Student: The target is a luciferase domain-containing protein from Alphaproteobacteria, possibly just one domain of it. Its sequence is: MKLRNQGPVQPAPEMTDYAGALVGIIESWPGVASFTHWRLGSPGTVDGAEFHVADGELGHIHLDATGHILLNQRIAALVVQKGLGRTPSWSNTWISQPVRSSADVSHAAWLFGLAYGRLRGVSDDEVIEQLELANAQTDVRL

The starting binder, a 77-residue helical minibinder, is: SNEEKLIDLLMKAQQYVPTLYVLMETDDEKFKKFVEKLKKTLEEARKIVNPEYEEYVEFLEDILKEVIEEFKKAQAQ

Folding the sequences together gives this model.
């Protein structure tokens, strides 16, 4: 018997503008499934799109175009230290990234790419090495 | 603060839900593991829950019960 599509597991809502562009990028990645992201504390209230690969969440993007990327404490701290993102007030394992420009789309996609790589088997040390390299090149590109 | 900690716990609990629905179709052993993760996370949330989030904790607990029942139905087929 197949699982019915009802209750908390529903297709992601249509997202538009820059958030929609980001959704399109992430949904193109092998193995990614998207679902409705519910508003915390408000049962049944849609608040965006949530992305999973295998047995883990990459993160989600809210209807207000705020992206949240799930990493871990060590990696999120380094992202913040390098000036590449901010943690939300309630967590030290997530990165919060507004998605309100084409540049934001590119940067958020890169951040979601870190989470995607981790869930696909890229080691934390490899992610850290990427972050260290990005910081070393800040004066050239950013 | 307890409120920030509660939000983090509930965000973790909420993310387990889609994973459970996928795993019940694909991997019984991981399903059972994630049921325990959700149970534990909700137990921790209960320790610090406040009136603002009480209904949401109940909502997630009801989902956990529903997911377990759907898993049992699938196993009976």

Where does it sit?

Tutor: On target strands carrying Phe35, Trp38, Glu50, His52 and Glu57, and on nearby loops, including the N-terminal stretch and Arg39 to Gly44. All structures and outcomes here come from computation, and none has been measured.

Student: Give a predicted verdict on changing the binder's glutamine 14 to methionine, glutamate 25 to serine and glutamine 77 to asparagine: tighter, looser or the same?

Tutor: Far looser in the model, with no reliable placement. Gln14 hydrogen-bonds to the backbone of target Trp38, which methionine cannot replicate, and Glu25 rests against target Leu3. Either loss could matter. The start remains the working design.

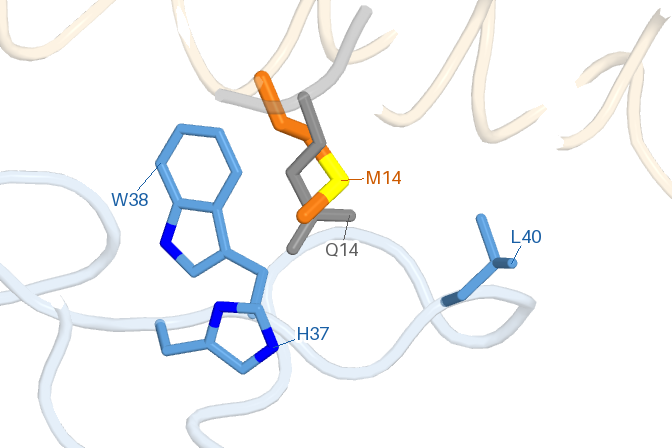
Glutamine 14 to methionine near target His37, Trp38 and Leu40, with the old side chain gray, the new orange and the target blue. Only one of the repeated predictions is pictured each time, with dashes for its possible hydrogen bonds; the text follows the consensus of the predictions, so the two can differ.

Student: Do glutamine 14 to valine, glutamate 70 to methionine and glutamine 77 to valine improve binding, or are they a liability?

Tutor: A large predicted liability, with no dependable complex. Only Gln14 has a steady target contact to lose, so its hydrogen bond is the suspect, though this mutant doesn't isolate it.

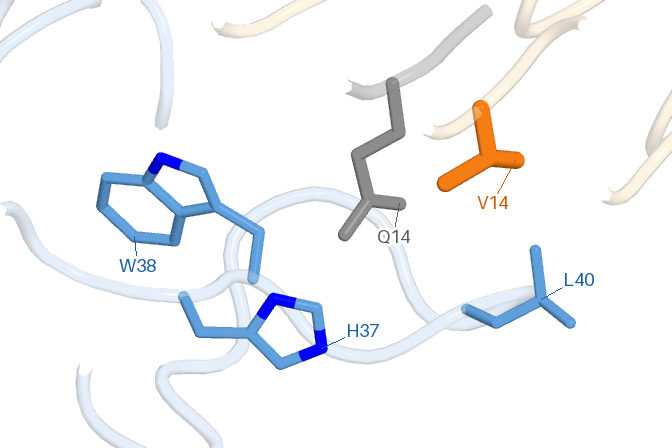
Glutamine 14 to valine near target His37, Trp38 and Leu40.

Student: Before I order aspartate 8 to alanine, threonine 19 to valine and tyrosine 56 to tryptophan, do they hurt?

Tutor: Yes, predicted binding suffers badly, and docking is uncertain. Asp8 only grazes the target, but valine lacks the hydroxyl Thr19 offers target His52, and tryptophan may crowd the target's Leu40 to Pro43 loop, where Tyr56 lies.

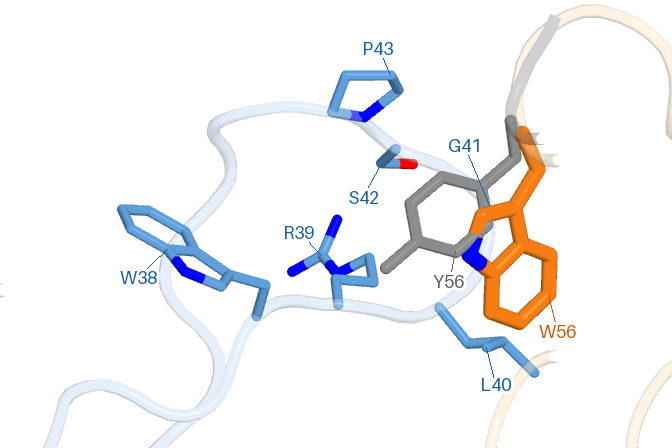
Tyrosine 56 to tryptophan, overlaid on the earlier pose, beside target Trp38 to Pro43.

Student: Your verdict on glutamine 15 to methionine, tyrosine 21 to leucine and phenylalanine 59 to leucine?

Tutor: Looser, by prediction, with no trustworthy arrangement. Gln15 meets target Glu57, Tyr21 covers target Leu3, Pro8 and Val9, and Phe59 lies on target Pro43. Losing a polar partner and both rings plausibly weakens that fit.

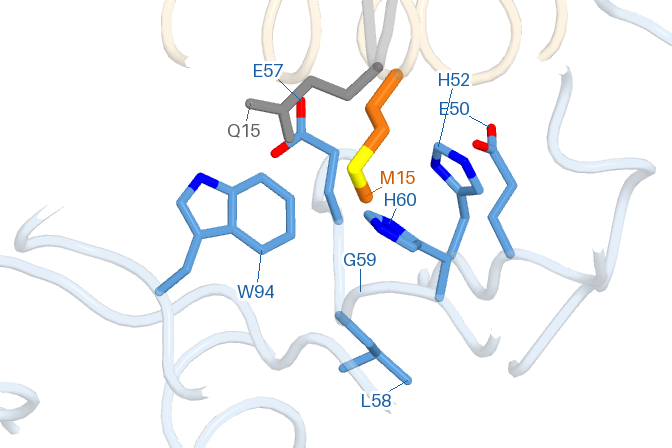
Glutamine 15 to methionine near target Glu50, His52 and Glu57.

Student: Is isoleucine 63 to glutamine an improvement or a liability?

Tutor: A large liability in the model, which cannot settle the binder in place. Ile63 sits against target Pro8, and this design may depend on that nonpolar contact.

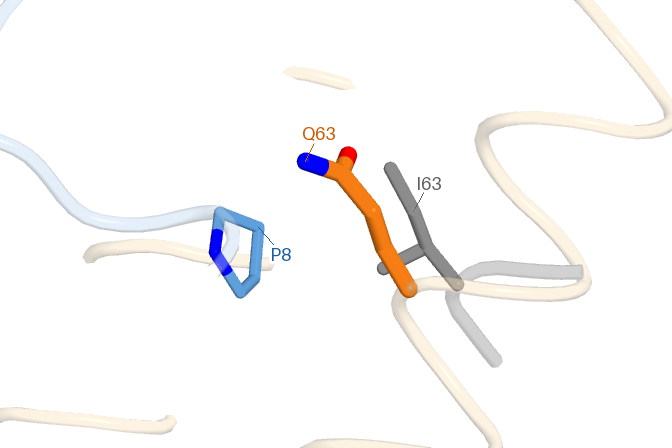
Isoleucine 63 to glutamine beside target Pro8.

Student: Would valine 17 to proline hurt?

Tutor: Yes, predicted binding suffers. Valine brushes target Pro8 and Val9, proline only Val9. Binder Glu55 gains target Pro43, while binder Tyr56 loses target Ser42. Proline lacks a backbone NH and may strain the first helix.

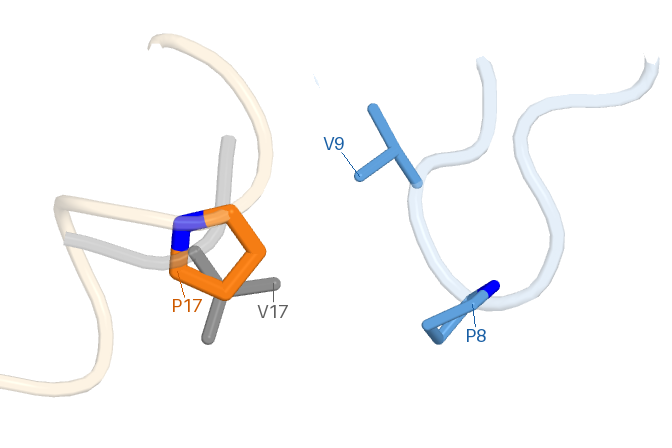
Valine 17 to proline beside target Pro8 and Val9.

Student: Methionine 11 to isoleucine: tighter, looser or the same?

Tutor: Far tighter, as predicted, and it becomes the working design. Methionine lies on target Trp90 and Trp94; isoleucine keeps Trp90 and trades Trp94 for Leu40. Binder Glu4 and Ile7 lose contacts, but Gln14 settles against target Trp38, Gln15 hydrogen-bonds to target Glu57, and Tyr21 reaches target Gly7. The shorter, branched side chain seems to seat the helix better.

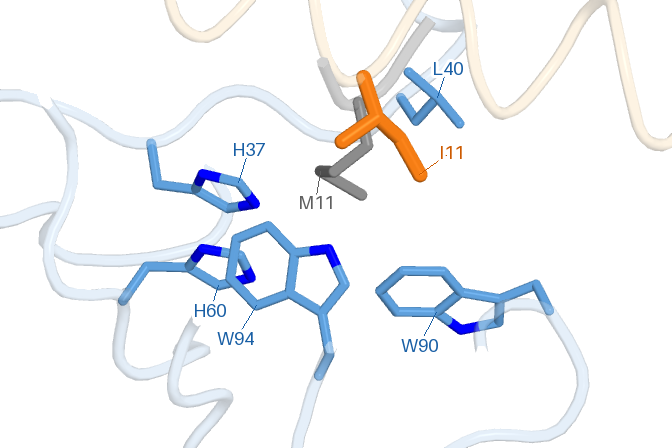
Methionine 11 to isoleucine among target Leu40, Trp90 and Trp94.

Student: Do threonine 19 to lysine, glutamate 25 to phenylalanine and tyrosine 56 to histidine help or harm?

Tutor: They are expected to harm greatly, and no clear complex emerges. At stake are Thr19's hydrogen bond to target His52, Glu25's to the backbone of target Arg4 and Asn5, and Tyr56's broad loop contact. Phenylalanine's ring cannot make those bonds, but blame can't be divided.

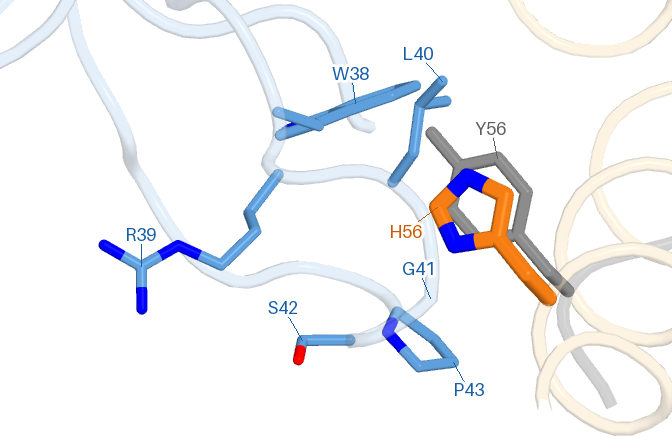
Tyrosine 56 to histidine beside target Trp38 to Pro43.

Student: With Ile11 in place, does isoleucine 63 to glutamine hurt?

Tutor: Yes, predicted binding suffers severely, again without a credible placement. Ile63 here touches target Trp38 as well as Pro8, and a polar amide apparently can't substitute in this setting.

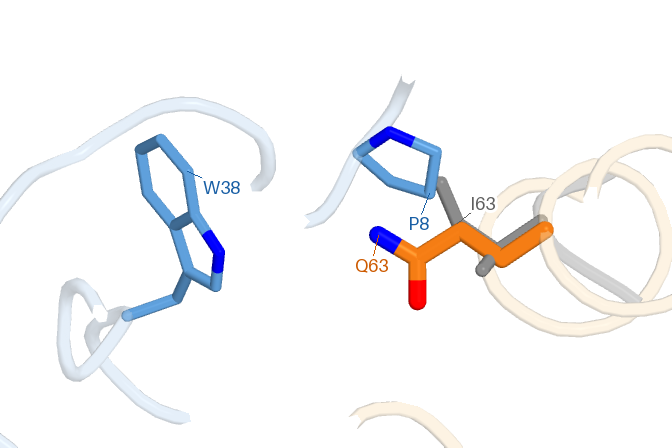
Isoleucine 63 to glutamine near target Pro8 and Trp38.

Student: What's the verdict on proline 18 to lysine, glutamate 54 to leucine and isoleucine 63 to glutamine?

Tutor: Tighter in the model, and all three enter the working design. Pro18 touches target Val9, Phe35 and His52. Lysine lays its chain along the target's Phe35, Trp38 and His52, hydrogen-bonds to the Thr36 backbone and forms a salt bridge with Glu50. Leu54 makes no steady target contact, and Gln63 keeps Trp38 but loses Pro8. Binder Leu60 gains Trp38, while Gln14 loses its backbone bond. Since Gln63 alone does poorly, lysine is the likeliest source of the gain, though it isn't isolated.

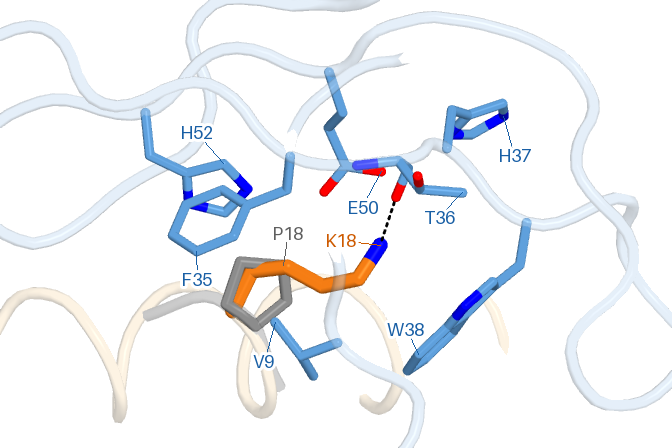
Proline 18 to lysine among target Phe35, Thr36, Trp38, Glu50 and His52.

Student: Are leucine 23 to valine, tyrosine 56 to phenylalanine and phenylalanine 59 to methionine an asset or a liability?

Tutor: A large predicted liability. On the target, Val23 nearly loses Asp55, Phe56 loses Ser42, and Met59 keeps Pro43 but not Trp38 or Gly44. Binder Val17 and Lys18 also leave Trp38, and Thr19's hydrogen bond goes. The trimmed side chains seem to cover too little.

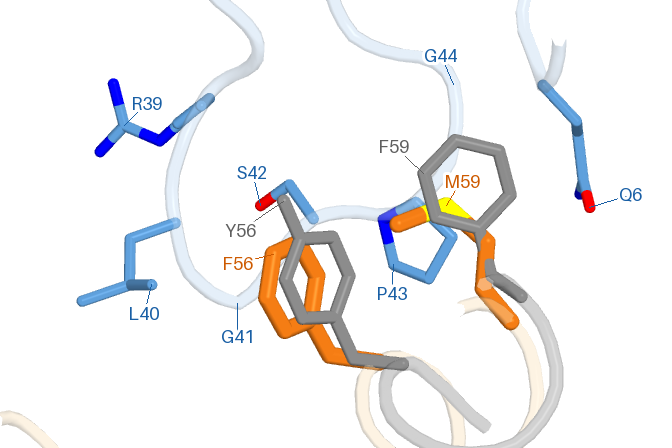
Tyrosine 56 to phenylalanine and phenylalanine 59 to methionine along target Arg39 to Gly44.

Student: Before I order lysine 18 to tyrosine, tyrosine 53 to lysine and leucine 60 to arginine, is there a cost?

Tutor: Yes, a heavy one in predicted binding, with the docking unresolved. Tyrosine cannot form the salt bridge to target Glu50, and charges replace Tyr53 against target Gly41 and Leu60 against target Trp38. Any of these could contribute.

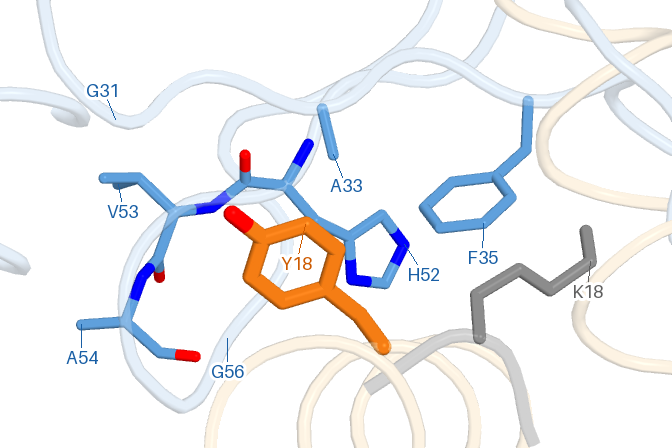
Lysine 18 to tyrosine, overlaid on the earlier pose, near target Ala33, Phe35 and His52.

Student: Tighter or looser with glutamine 15 to lysine, lysine 18 to arginine and phenylalanine 59 to tryptophan?

Tutor: Far looser, the model says. Lys15 forms salt bridges with target Glu50 and Glu57, and Arg18 keeps target Glu50 and Thr36 but loses Trp38. The binder shifts, and Trp59 leaves the target's Trp38, Pro43 and Gly44 for Gln6 to Pro8. Added charge pairing apparently can't offset the disturbed packing.

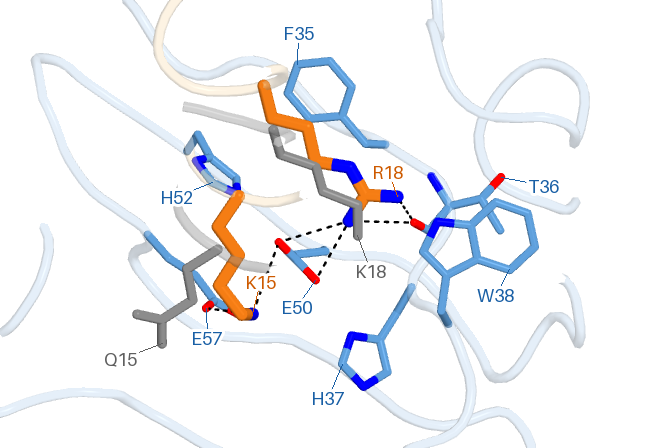
Lysine 18 to arginine and glutamine 15 to lysine near target Trp38, Glu50, His52 and Glu57.

Student: Does glutamate 55 to isoleucine improve things?

Tutor: No, it's a large predicted liability. Glu55 leans on target Pro43, whereas isoleucine finds no lasting partner. The binder moves, with Ile7 losing target Leu40 and Val17 losing target Trp38. The contacts don't explain so large a response.

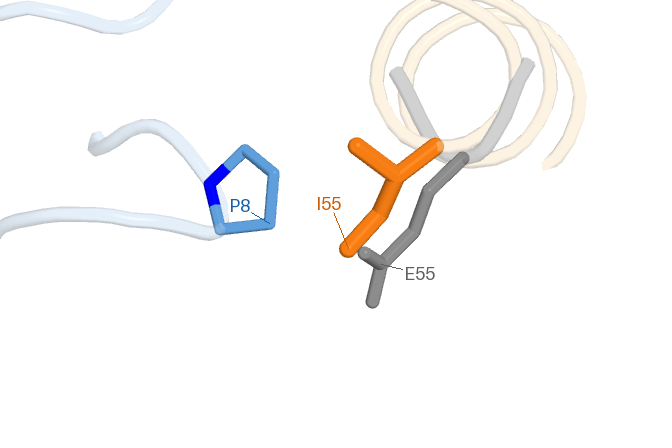
Glutamate 55 to isoleucine, with the old binder overlaid on the new pose and target Pro8 drawn.

Student: Would lysine 18 to arginine, phenylalanine 59 to tryptophan and glutamine 63 to glutamate hurt?

Tutor: Yes, expected binding drops sharply, and the placement is unreliable. All three original residues touch target Trp38, so two bulkier groups and a new negative charge may overwhelm that patch.

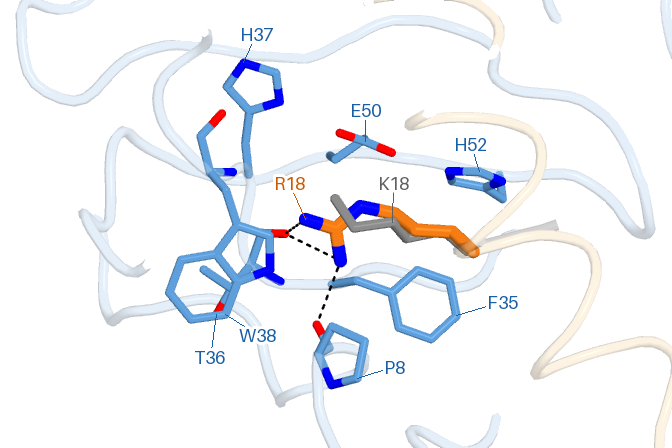
Lysine 18 to arginine near target Phe35, Trp38, Glu50 and His52.

Student: And the verdict on lysine 18 to arginine, tyrosine 53 to histidine and tyrosine 56 to phenylalanine?

Tutor: Far looser by prediction, with no convincing complex. Both tyrosines lie on the target loop around Gly41. Arginine's broad tip may fit less well than lysine's amine, but it never appears alone.

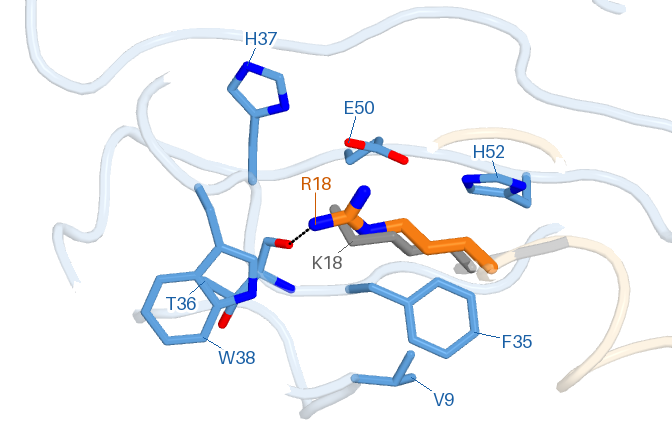
Lysine 18 to arginine near target Val9, Thr36, Trp38 and Glu50.

Student: Do lysine 30 to glutamine, proline 51 to glutamate and glutamate 66 to isoleucine improve binding or burden it?

Tutor: They improve predicted binding and join the working design. Gln30 swaps a salt bridge with target Asp55 for a hydrogen bond, and position 51 stays off the target. Glu66 only skims target Pro8, while isoleucine sits against it, a sensible nonpolar match. Binder Tyr21 also gains target Gln6, and Glu25 gains target Leu3. No single replacement can take the credit.

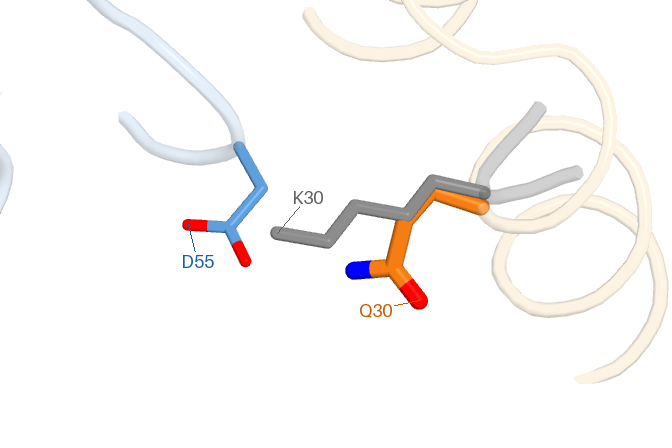
Lysine 30 to glutamine beside target Asp55.

Student: Before I order phenylalanine 59 to tryptophan alone, does it hurt?

Tutor: Yes, modelled binding suffers greatly. Phenylalanine nestles against target Trp38, Pro43 and Gly44, but tryptophan holds no steady contact, and binder Leu60 and Gln63 lose Trp38 too. The larger ring probably doesn't fit.

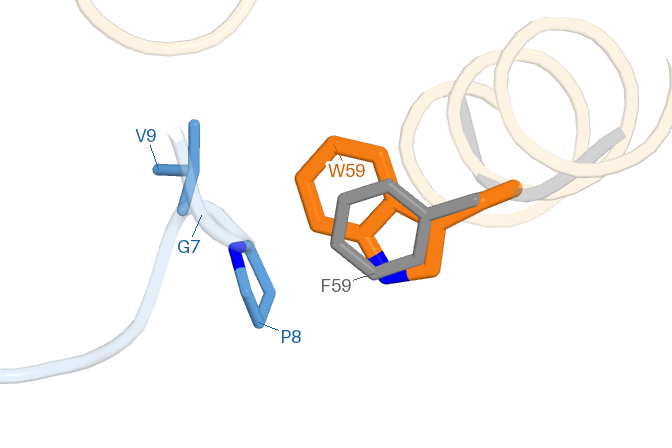
Phenylalanine 59 to tryptophan, with the old binder overlaid on the new pose, near target Gly7, Pro8 and Val9.

Student: What verdict do leucine 10 to phenylalanine, tyrosine 21 to histidine and glutamine 63 to leucine get?

Tutor: Far looser in the prediction, with no secure placement. Leu10 just brushes target Leu40, Gln63 touches target Trp38, and Tyr21 spans target Gln6, Gly7, Val9 and Phe35. Histidine may be too small for that span, though the causes are entangled.

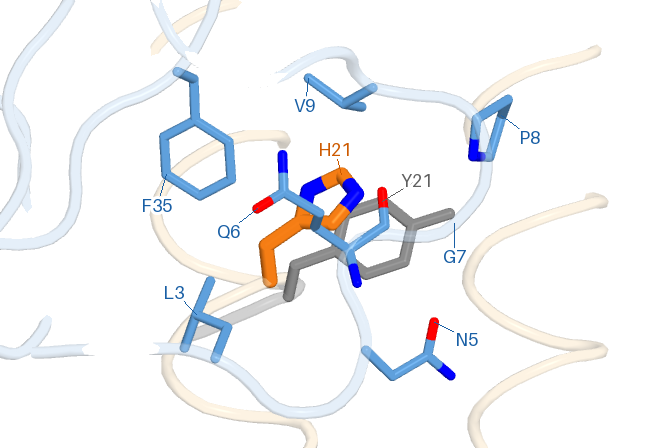
Tyrosine 21 to histidine, overlaid on the earlier pose, near target Gln6, Gly7, Val9 and Phe35.

Student: Which design is best overall?

Tutor: The working design with Ile11, Lys18, Gln30, Glu51, Leu54, Gln63 and Ile66. It is predicted to bind far better than the start, with a confidently modelled interface: SNEEKLIDLLIKAQQYVKTLYVLMETDDEQFKKFVEKLKKTLEEARKIVNEEYLEYVEFLEDQLKIVIEEFKKAQAQ

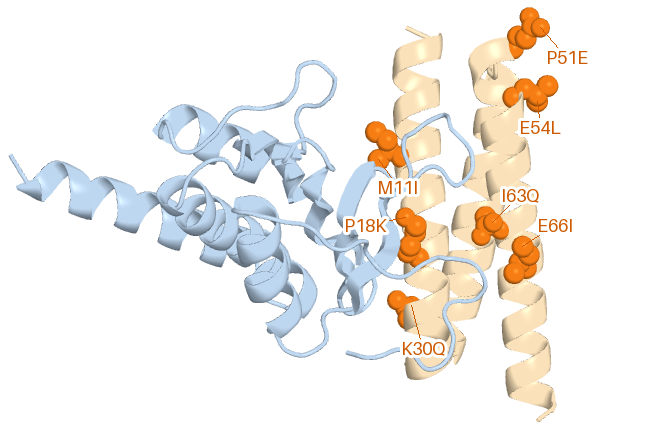
The final complex, with the target pale blue, the binder pale orange and side chains that differ from the start as orange spheres.

Student: So what does this target want from a binder?

Tutor: On the first helix, the predictions favor a compact, branched hydrophobe at 11 for target Leu40 and Trp90, and lysine at 18, crossing the target's aromatic rings to Glu50. They favor keeping hydrogen-bonding Gln15, Thr19 and Glu25 for the target's Glu57, His52 and N-terminal backbone, with Tyr21 spanning target Val9 and Phe35.

On the third helix, they favor Tyr53, Glu55, Tyr56 and Phe59 along the target's Gly41 to Gly44 loop. Binder Gln14, Val17, Phe59, Leu60 and Gln63 surround target Trp38, and nonpolar Ile66 covers target Pro8. Many of these preferences rest on grouped replacements.

Single replacements argue against proline at 17, isoleucine at 55, tryptophan at 59, and glutamine at 63 without the accompanying changes at 18 and 54.